# Editing a minibinder against an O-methyltransferase

The target is an O-methyltransferase from Candidatus Absconditabacteria.

Target sequence: MNYQKTCLNNIKHLSNKLNIPIISNNTEKFIVNLLNTYKPKNCLEIGTSIGYSIILQASIIQNRNGNIYGFEISKNTYKQTLDNINKSKLKNIVLYNFDFLKFPFKKVIREIDFVFIDAKKADYYKYLKLVLKIVNKNSIILLDDVIKFNDKMTTLYEFIKKNQLNYKIFQIDKNDGVMIIYI

Starting binder sequence: DFNDMVSPFLKALEKMGKLTPNEKKLVRLGRKYQKVFASGKDKKLEDRLEAEIRKVLSEINEEDEKKD

All structures and effects on binding described here are computed predictions, not laboratory measurements.

## Trial 1: S58I

With S58I in the binder's third helix, the design is predicted to bind far more tightly than the starting one. The serine only grazes target K102, whereas isoleucine rests against the ring of target F98. Binder N61 also gains a hydrogen bond to the backbone of target L101. The likely explanation is that a larger, nonpolar side chain covers aromatic surface that serine leaves open, and perhaps seats the helix better. S58I is carried forward.

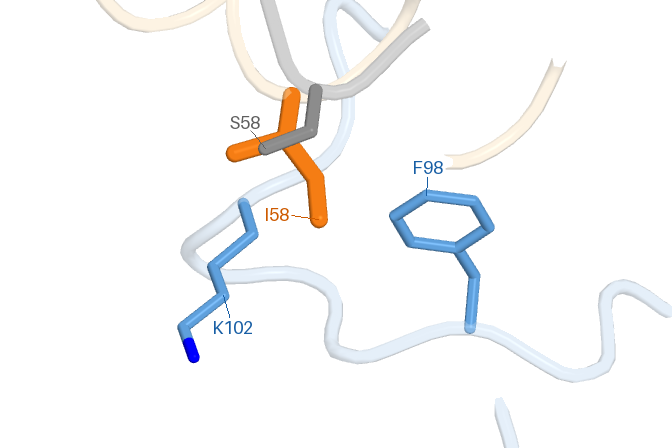
S58I beside target F98 and K102, with the old side chain in gray, the new one in orange and target residues in blue. Only one of the repeated predictions is pictured each time, with dashes for its possible hydrogen bonds; the description keeps to bonds found in a majority of the models.

## Trial 2: E23W, R54W, L57V and E65D

Combining E23W, R54W, L57V and E65D gives a variant that ranks far worse than the best design so far, and it is dropped. It cannot be placed reliably on the target, so only the old contacts offer clues.

Binder E23 forms a salt bridge with target K107, which tryptophan cannot do. Binder R54 hydrogen-bonds to the backbone of target N97 and lies against F98. Binder L57 touches target F98 and P104, which a shorter valine may not reach, while binder E65 is peripheral. Several losses are plausible, and none can be singled out.

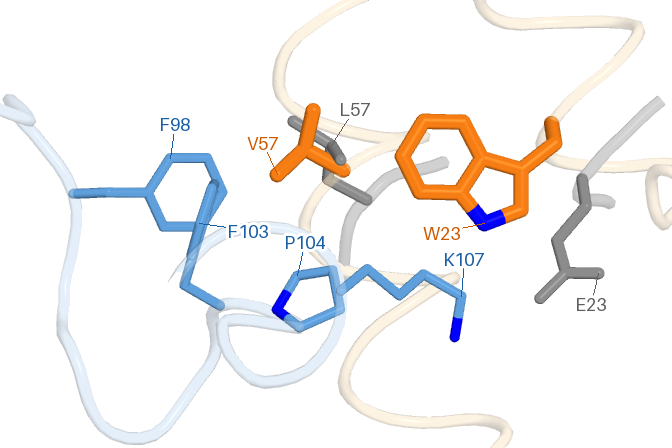
E23W and L57V, overlaid on the earlier design's pose, with target F98, F103, P104 and K107.

## Trial 3: F9L, I58M, N61M and E65D

Under F9L, I58M, N61M and E65D, computed binding goes down sharply, and the set is discarded. The variant's position on the target is uncertain. Beforehand, binder F9 sits against target F103, P104, K107 and V108, and binder I58 against target F98. Binder N61 hydrogen-bonds to the backbone of target L101 and K102. Methionine has no amide to make those bonds, a plausible cost, though the other edits may contribute.

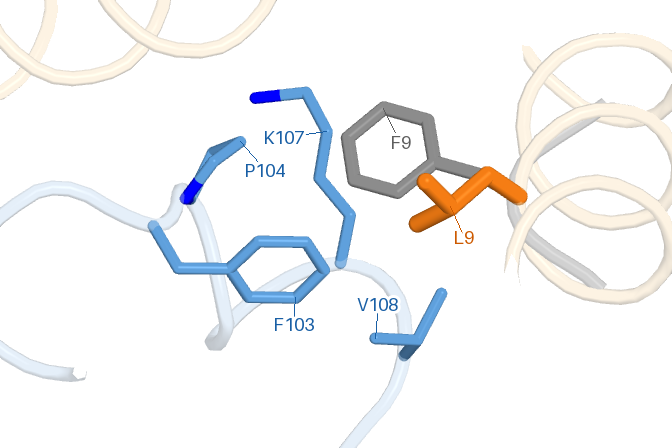
F9L, superimposed on the earlier design's pose, with target F103, P104, K107 and V108.

## Trial 4: N61W

N61W alone makes a much poorer predicted binder, so asparagine stays. Tryptophan still lies along target K102, F103 and P104, but the hydrogen bonds to the target backbone vanish. Other contacts go too: binder M5 leaves target F103, binder L13 leaves target K107, and binder L57 leaves target P104. The bulky ring seems both to remove a polar anchor and to disturb the fit of the surrounding helices.

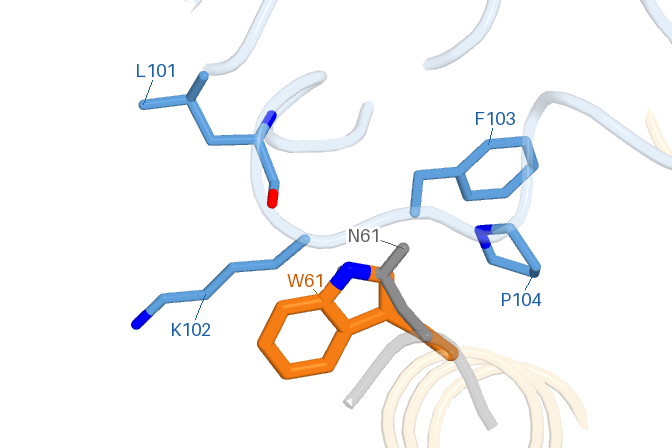
N61W with target L101, K102, F103 and P104.

## Trial 5: D1S

The D1S variant ranks about the same as the best design so far and is not adopted. At the binder's N-terminus, aspartate and serine alike only brush target Y78 and L82. The negative charge has no salt bridge to the target to lose, which may explain why removing it matters so little.

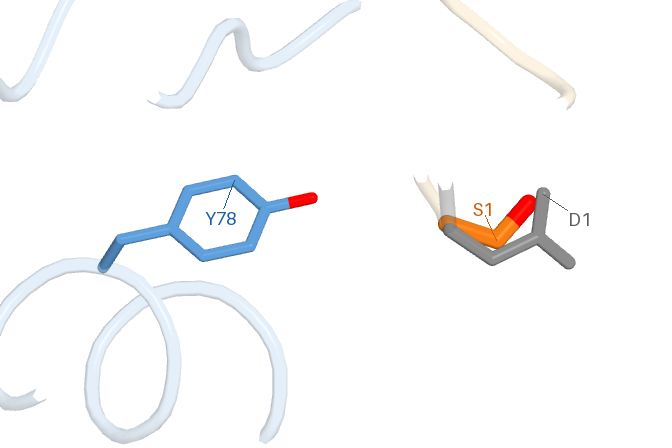
D1S near target Y78.

## Trial 6: K67R

Computed binding is essentially unchanged by K67R, and lysine is retained. This position lies at the end of the binder's third helix, where neither side chain keeps a lasting contact with the target. Exchanging one positive residue for another apparently offers the interface nothing new.

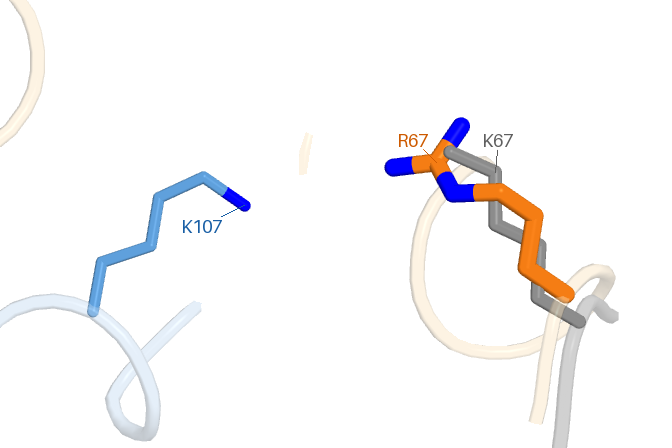
K67R shown with target K107.

## Trial 7: M5Q, R54E, D64P and E65K

Together, M5Q, R54E, D64P and E65K are predicted to impair binding severely, and none is kept. No dependable bound arrangement emerges.

In the best design so far, binder M5 nestles among target Y96, F98 and F103, an aromatic patch that should suit methionine better than polar glutamine. R54E reverses the charge of the residue that bonds to the backbone of target N97. D64P removes the acid paired with target K107 and puts proline, which lacks a backbone NH, into a helix. E65K reverses a charge at the rim. Their separate effects are unknown.

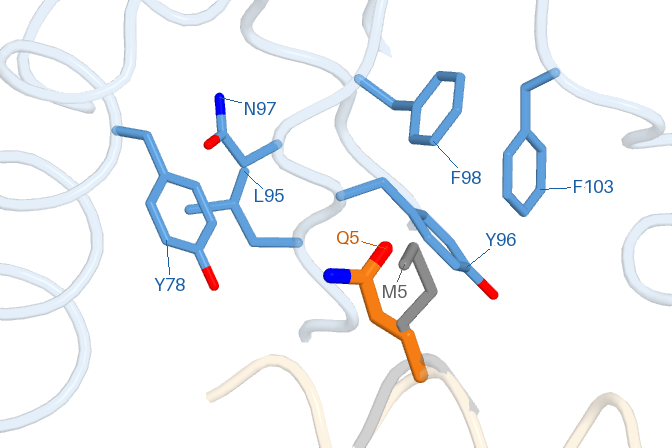
M5Q, laid over the earlier design's pose, with target residues including Y96, F98 and F103.

## Trial 8: F9L, M16Q, K32E and E65L

Together, F9L, M16Q, K32E and E65L yield a better predicted binder, and all four pass into the best design so far.

In the binder's first helix, L9 keeps the phenylalanine's contacts with target F103 and V108 but gives up P104 and K107. Binder Q16 only skims target K107, on which the methionine rested. Binder position 32 has no persistent target contact before or after. At binder position 65, faint contacts shift from target L101 and L130 to L130 and K133. Meanwhile, binder I58 gains a contact with target K102.

The edited residues mostly lose contact, so their interactions do not readily explain the gain. A small resettling of the helices is possible, but no single edit can take the credit.

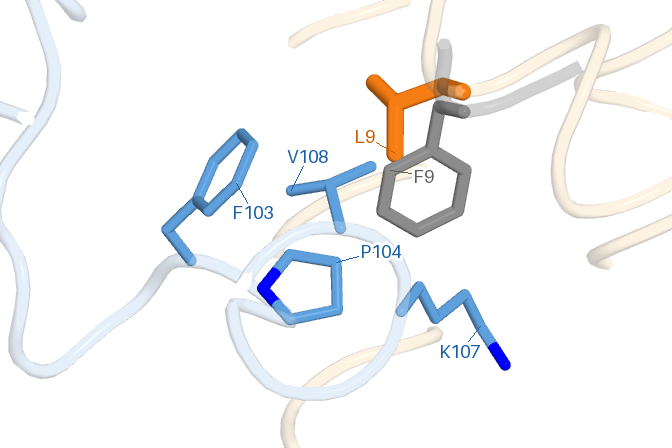
F9L with target F103, P104, K107 and V108.

## Trial 9: K66A

K66A leaves the ranking about where it was and is not taken forward. Neither lysine nor alanine engages the target from this spot late in the binder's third helix. Both are comfortable in helices, so there is little reason to expect the fold to change either.

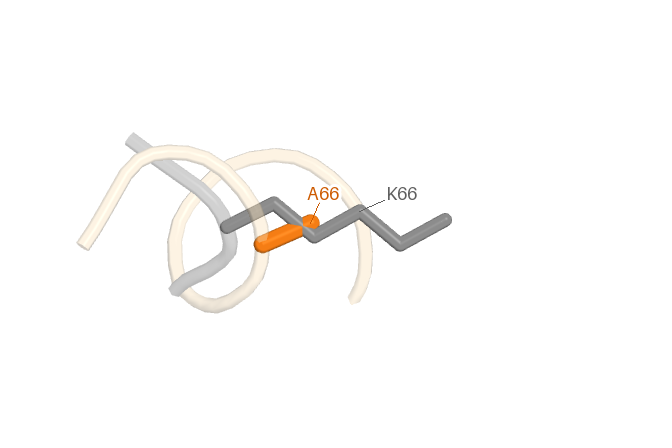
K66A, with no target residue near enough to draw.

## Trial 10: L9M

With L9M, the design is predicted to bind about as tightly as before, and leucine remains. Methionine preserves the contacts with target F103 and V108 and also reaches K107, while binder L57 picks up target F103. These additions bring no clear benefit. Binder position 9 appears to accept more than one nonpolar shape, and extra contacts need not mean a better design.

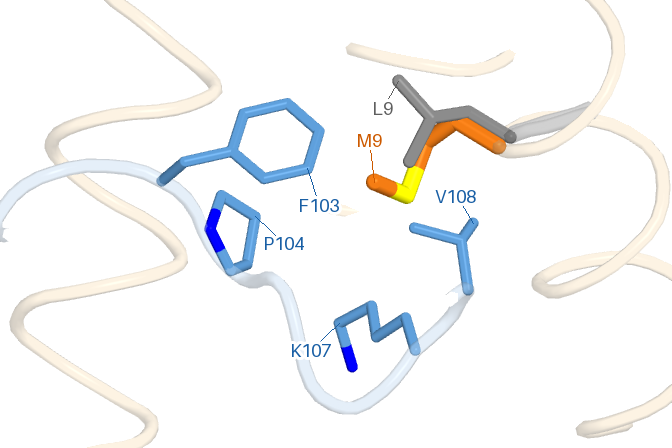
L9M beside target F103, P104, K107 and V108.

## Trial 11: D68Y

The D68Y variant is predicted to bind more weakly and is set aside. At the binder's C-terminus, aspartate forms salt bridges with target K106 and K133. Tyrosine leans against the same lysines, but its neutral side chain cannot pair with their charges. This suggests that charge complementarity is worth more here than added surface.

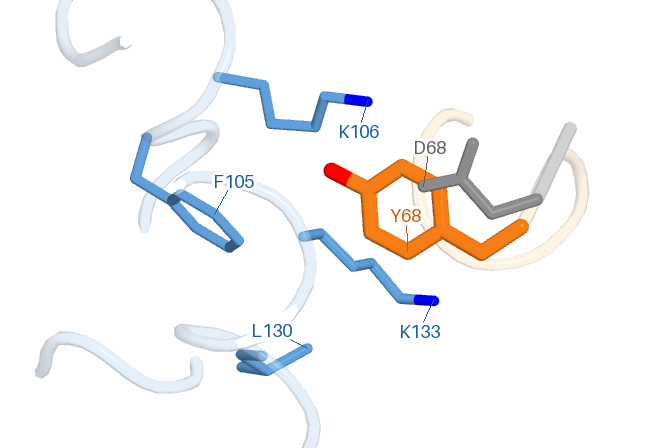
D68Y with target F105, K106, L130 and K133.

## Trial 12: Q16G

Computed binding goes down with Q16G, so glutamine is kept. It makes only a glancing contact with target K107, and glycine makes none that persists. So small a loss hardly accounts for the result. Glycine's flexible backbone also tends to destabilize helices, and it may loosen the binder's first helix, which carries the interface residues M5, L9 and L13.

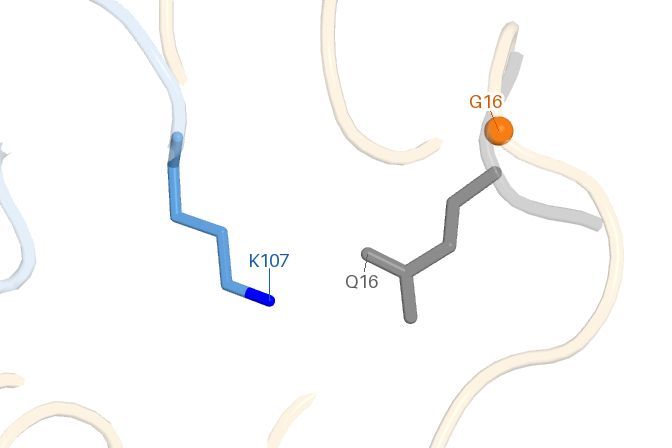
Q16G near target K107.

## Trial 13: E52Q

E52Q is predicted neither to improve nor to impair binding appreciably, and it is left out. Although it lies in the binder's third helix, neither side chain holds a contact with the target. Binder I58 loses touch with target K102 at no evident cost, which cautions against using that contact to explain trial 8.

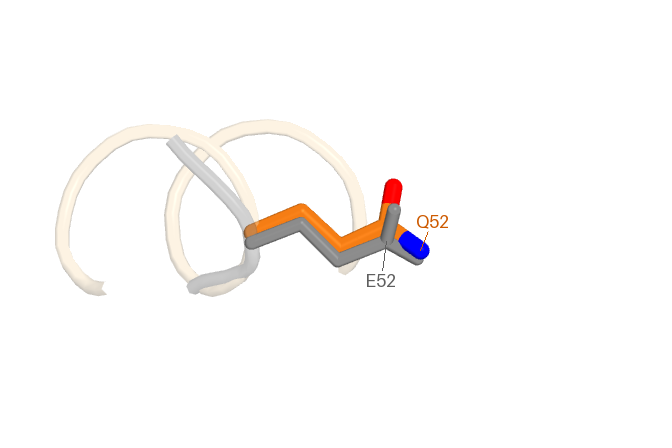
E52Q, with no target residue within drawing range.

## Trial 14: M5R, L57E, I58R and I60K

The variant carrying M5R, L57E, I58R and I60K ranks far worse and is abandoned. Its placement on the target is unresolved. Each edit puts a charge where the binder had a nonpolar contact: M5 with target Y96, F98 and F103, L57 with target F98 and P104, I58 with target F98 and K102, and I60 with target P104. Burying charged groups strips them of water at a high cost, so the set probably spoils the hydrophobic center of the interface.

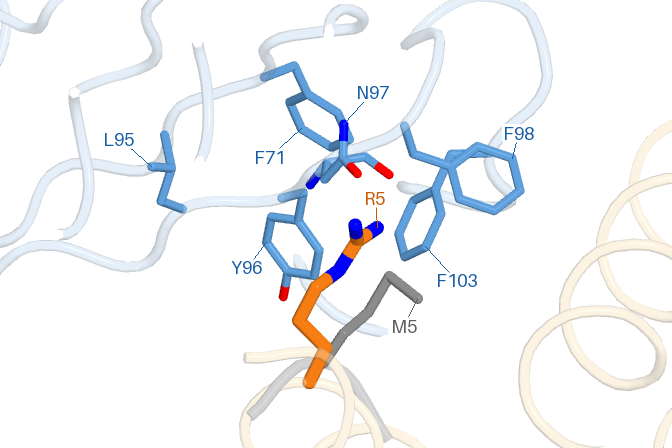
M5R, overlaid on the earlier design's pose, with target residues including Y96, F98 and F103.

## Trial 15: L13Y, E50Q, N61R and D64L

Making L13Y, E50Q, N61R and D64L at once produces a far poorer predicted binder, which goes no further. The new contacts cannot be read with confidence. Previously, binder L13 rests on target K107 and binder D64 forms a salt bridge with it, while binder E50 scarcely meets target K75. Leucine cannot keep that bridge, and a long arginine probably fits poorly where binder N61 bonds to the target backbone. That reading agrees with N61W, although this trial isolates no edit.

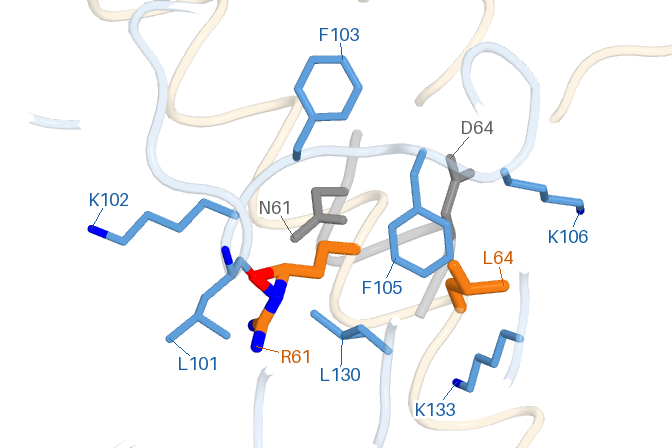
N61R and D64L with target residues including L101, K102, F103 and K106.

## Trial 16: D64Y

On its own, D64Y is predicted to impair binding greatly, and aspartate stays. The edit removes the carboxylate that links the binder's third helix to target K107, and the variant finds no trustworthy position on the target. The lost salt bridge is a likely cause, though the bulk of tyrosine may also interfere. The combinations containing D64P and D64L, which likewise remove the acid, fit this view.

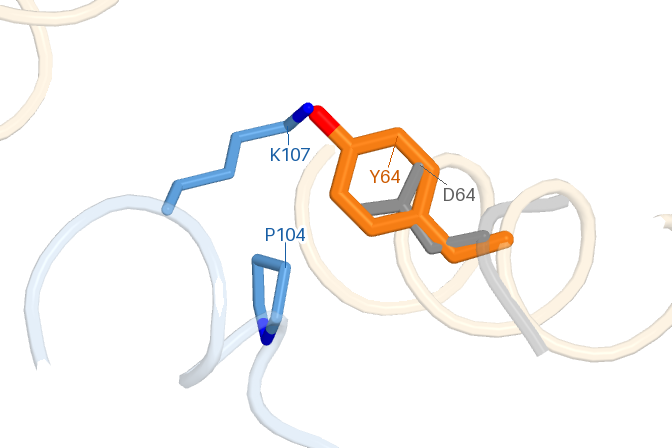
D64Y, superimposed on the earlier design's pose, with target P104 and K107.

## Trial 17: E23W, I58V, L65R and D68S

With E23W, I58V, L65R and D68S, computed binding goes down steeply, and the best design so far stands. Without a reliable model of the complex, the reasons are tentative. The binder loses the acids that pair with target K107 (binder E23) and with target K106 and K133 (binder D68). L65R adds a positive charge near target K133, and I58V shortens a side chain lying on target F98. A poorer charge match to the target's lysines may be part of the cause.

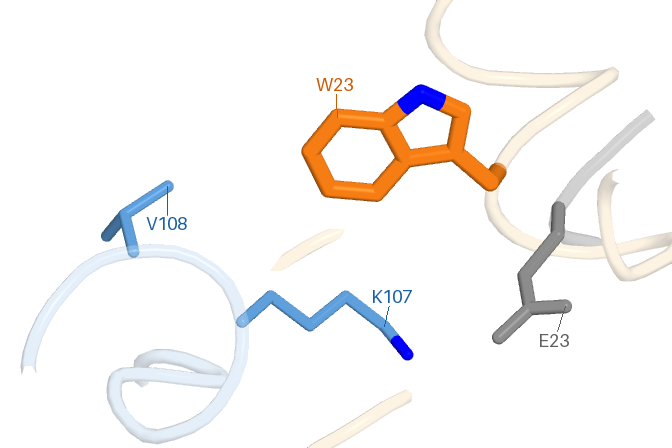
E23W, laid over the earlier design's pose, with target K107 and V108.

## Trial 18: R54K

The R54K variant is predicted to bind far more weakly, so arginine is retained. Like arginine, lysine hydrogen-bonds to target N97, including its backbone, and lies against target F98. The contacts therefore do not explain the drop. Arginine's flat guanidinium group may offer better bonding geometry or a better fit to the aromatic ring, but that is conjecture.

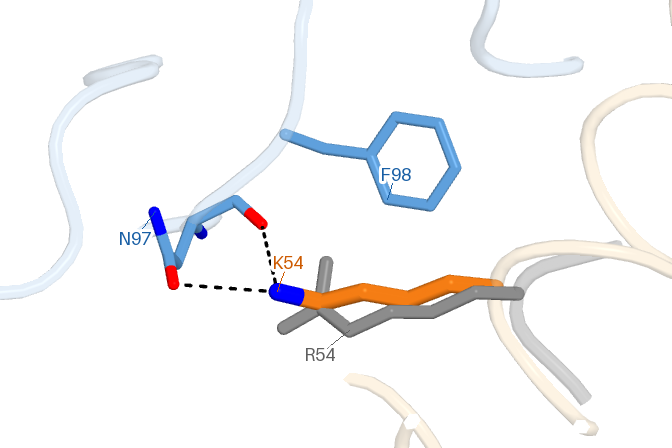
R54K with target N97 and F98.

## The resulting design

The best design overall is the one from trial 8, carrying F9L, M16Q, K32E, S58I and E65L. It ranks far better than the starting design, and its interface is predicted with confidence.

Final binder sequence: DFNDMVSPLLKALEKQGKLTPNEKKLVRLGREYQKVFASGKDKKLEDRLEAEIRKVLIEINEEDLKKD

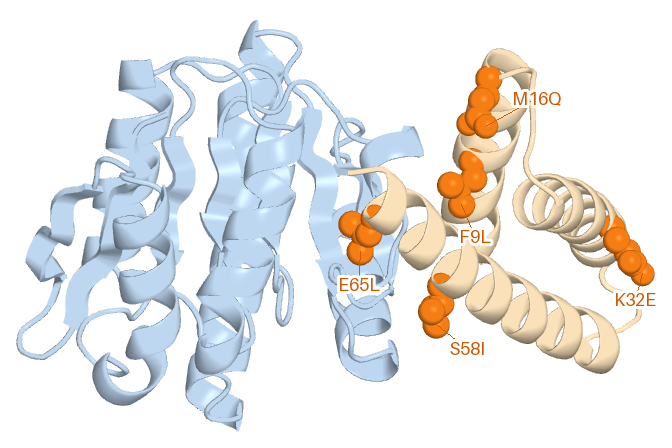
The whole final complex, with the target in pale blue, the binder in pale orange and side chains that differ from the start as orange spheres.

## What this target wants from a binder

The predictions favor a nonpolar face over target Y96, F98, F103, P104 and V108, supplied by binder M5, L9, L57, I58 and I60. Isoleucine in place of serine at binder position 58 is the one gain traceable to a single edit. Leucine and methionine serve about equally at position 9, while positions 5, 57 and 60 are tested only in combinations.

They also favor particular polar side chains beside that face: arginine at binder position 54 for target N97 and F98, and asparagine at binder position 61 for the backbone of target L101 and K102. Even lysine is a poor substitute for that arginine.

Around the edge, the predictions favor acids facing the target's lysines. Binder D64 and E23 pair with target K107, which binder L13 also touches, and binder D68 pairs with target K106 and K133. Single edits support D64 and D68, whereas E23 is never changed alone.

The substitutions tried at binder positions 1, 52, 66 and 67 make little difference. To preserve predicted binding, avoid charges in the binder's nonpolar face, bulk at position 61, glycine at helical position 16, and the loss of R54 or of the acids that meet the target's lysines.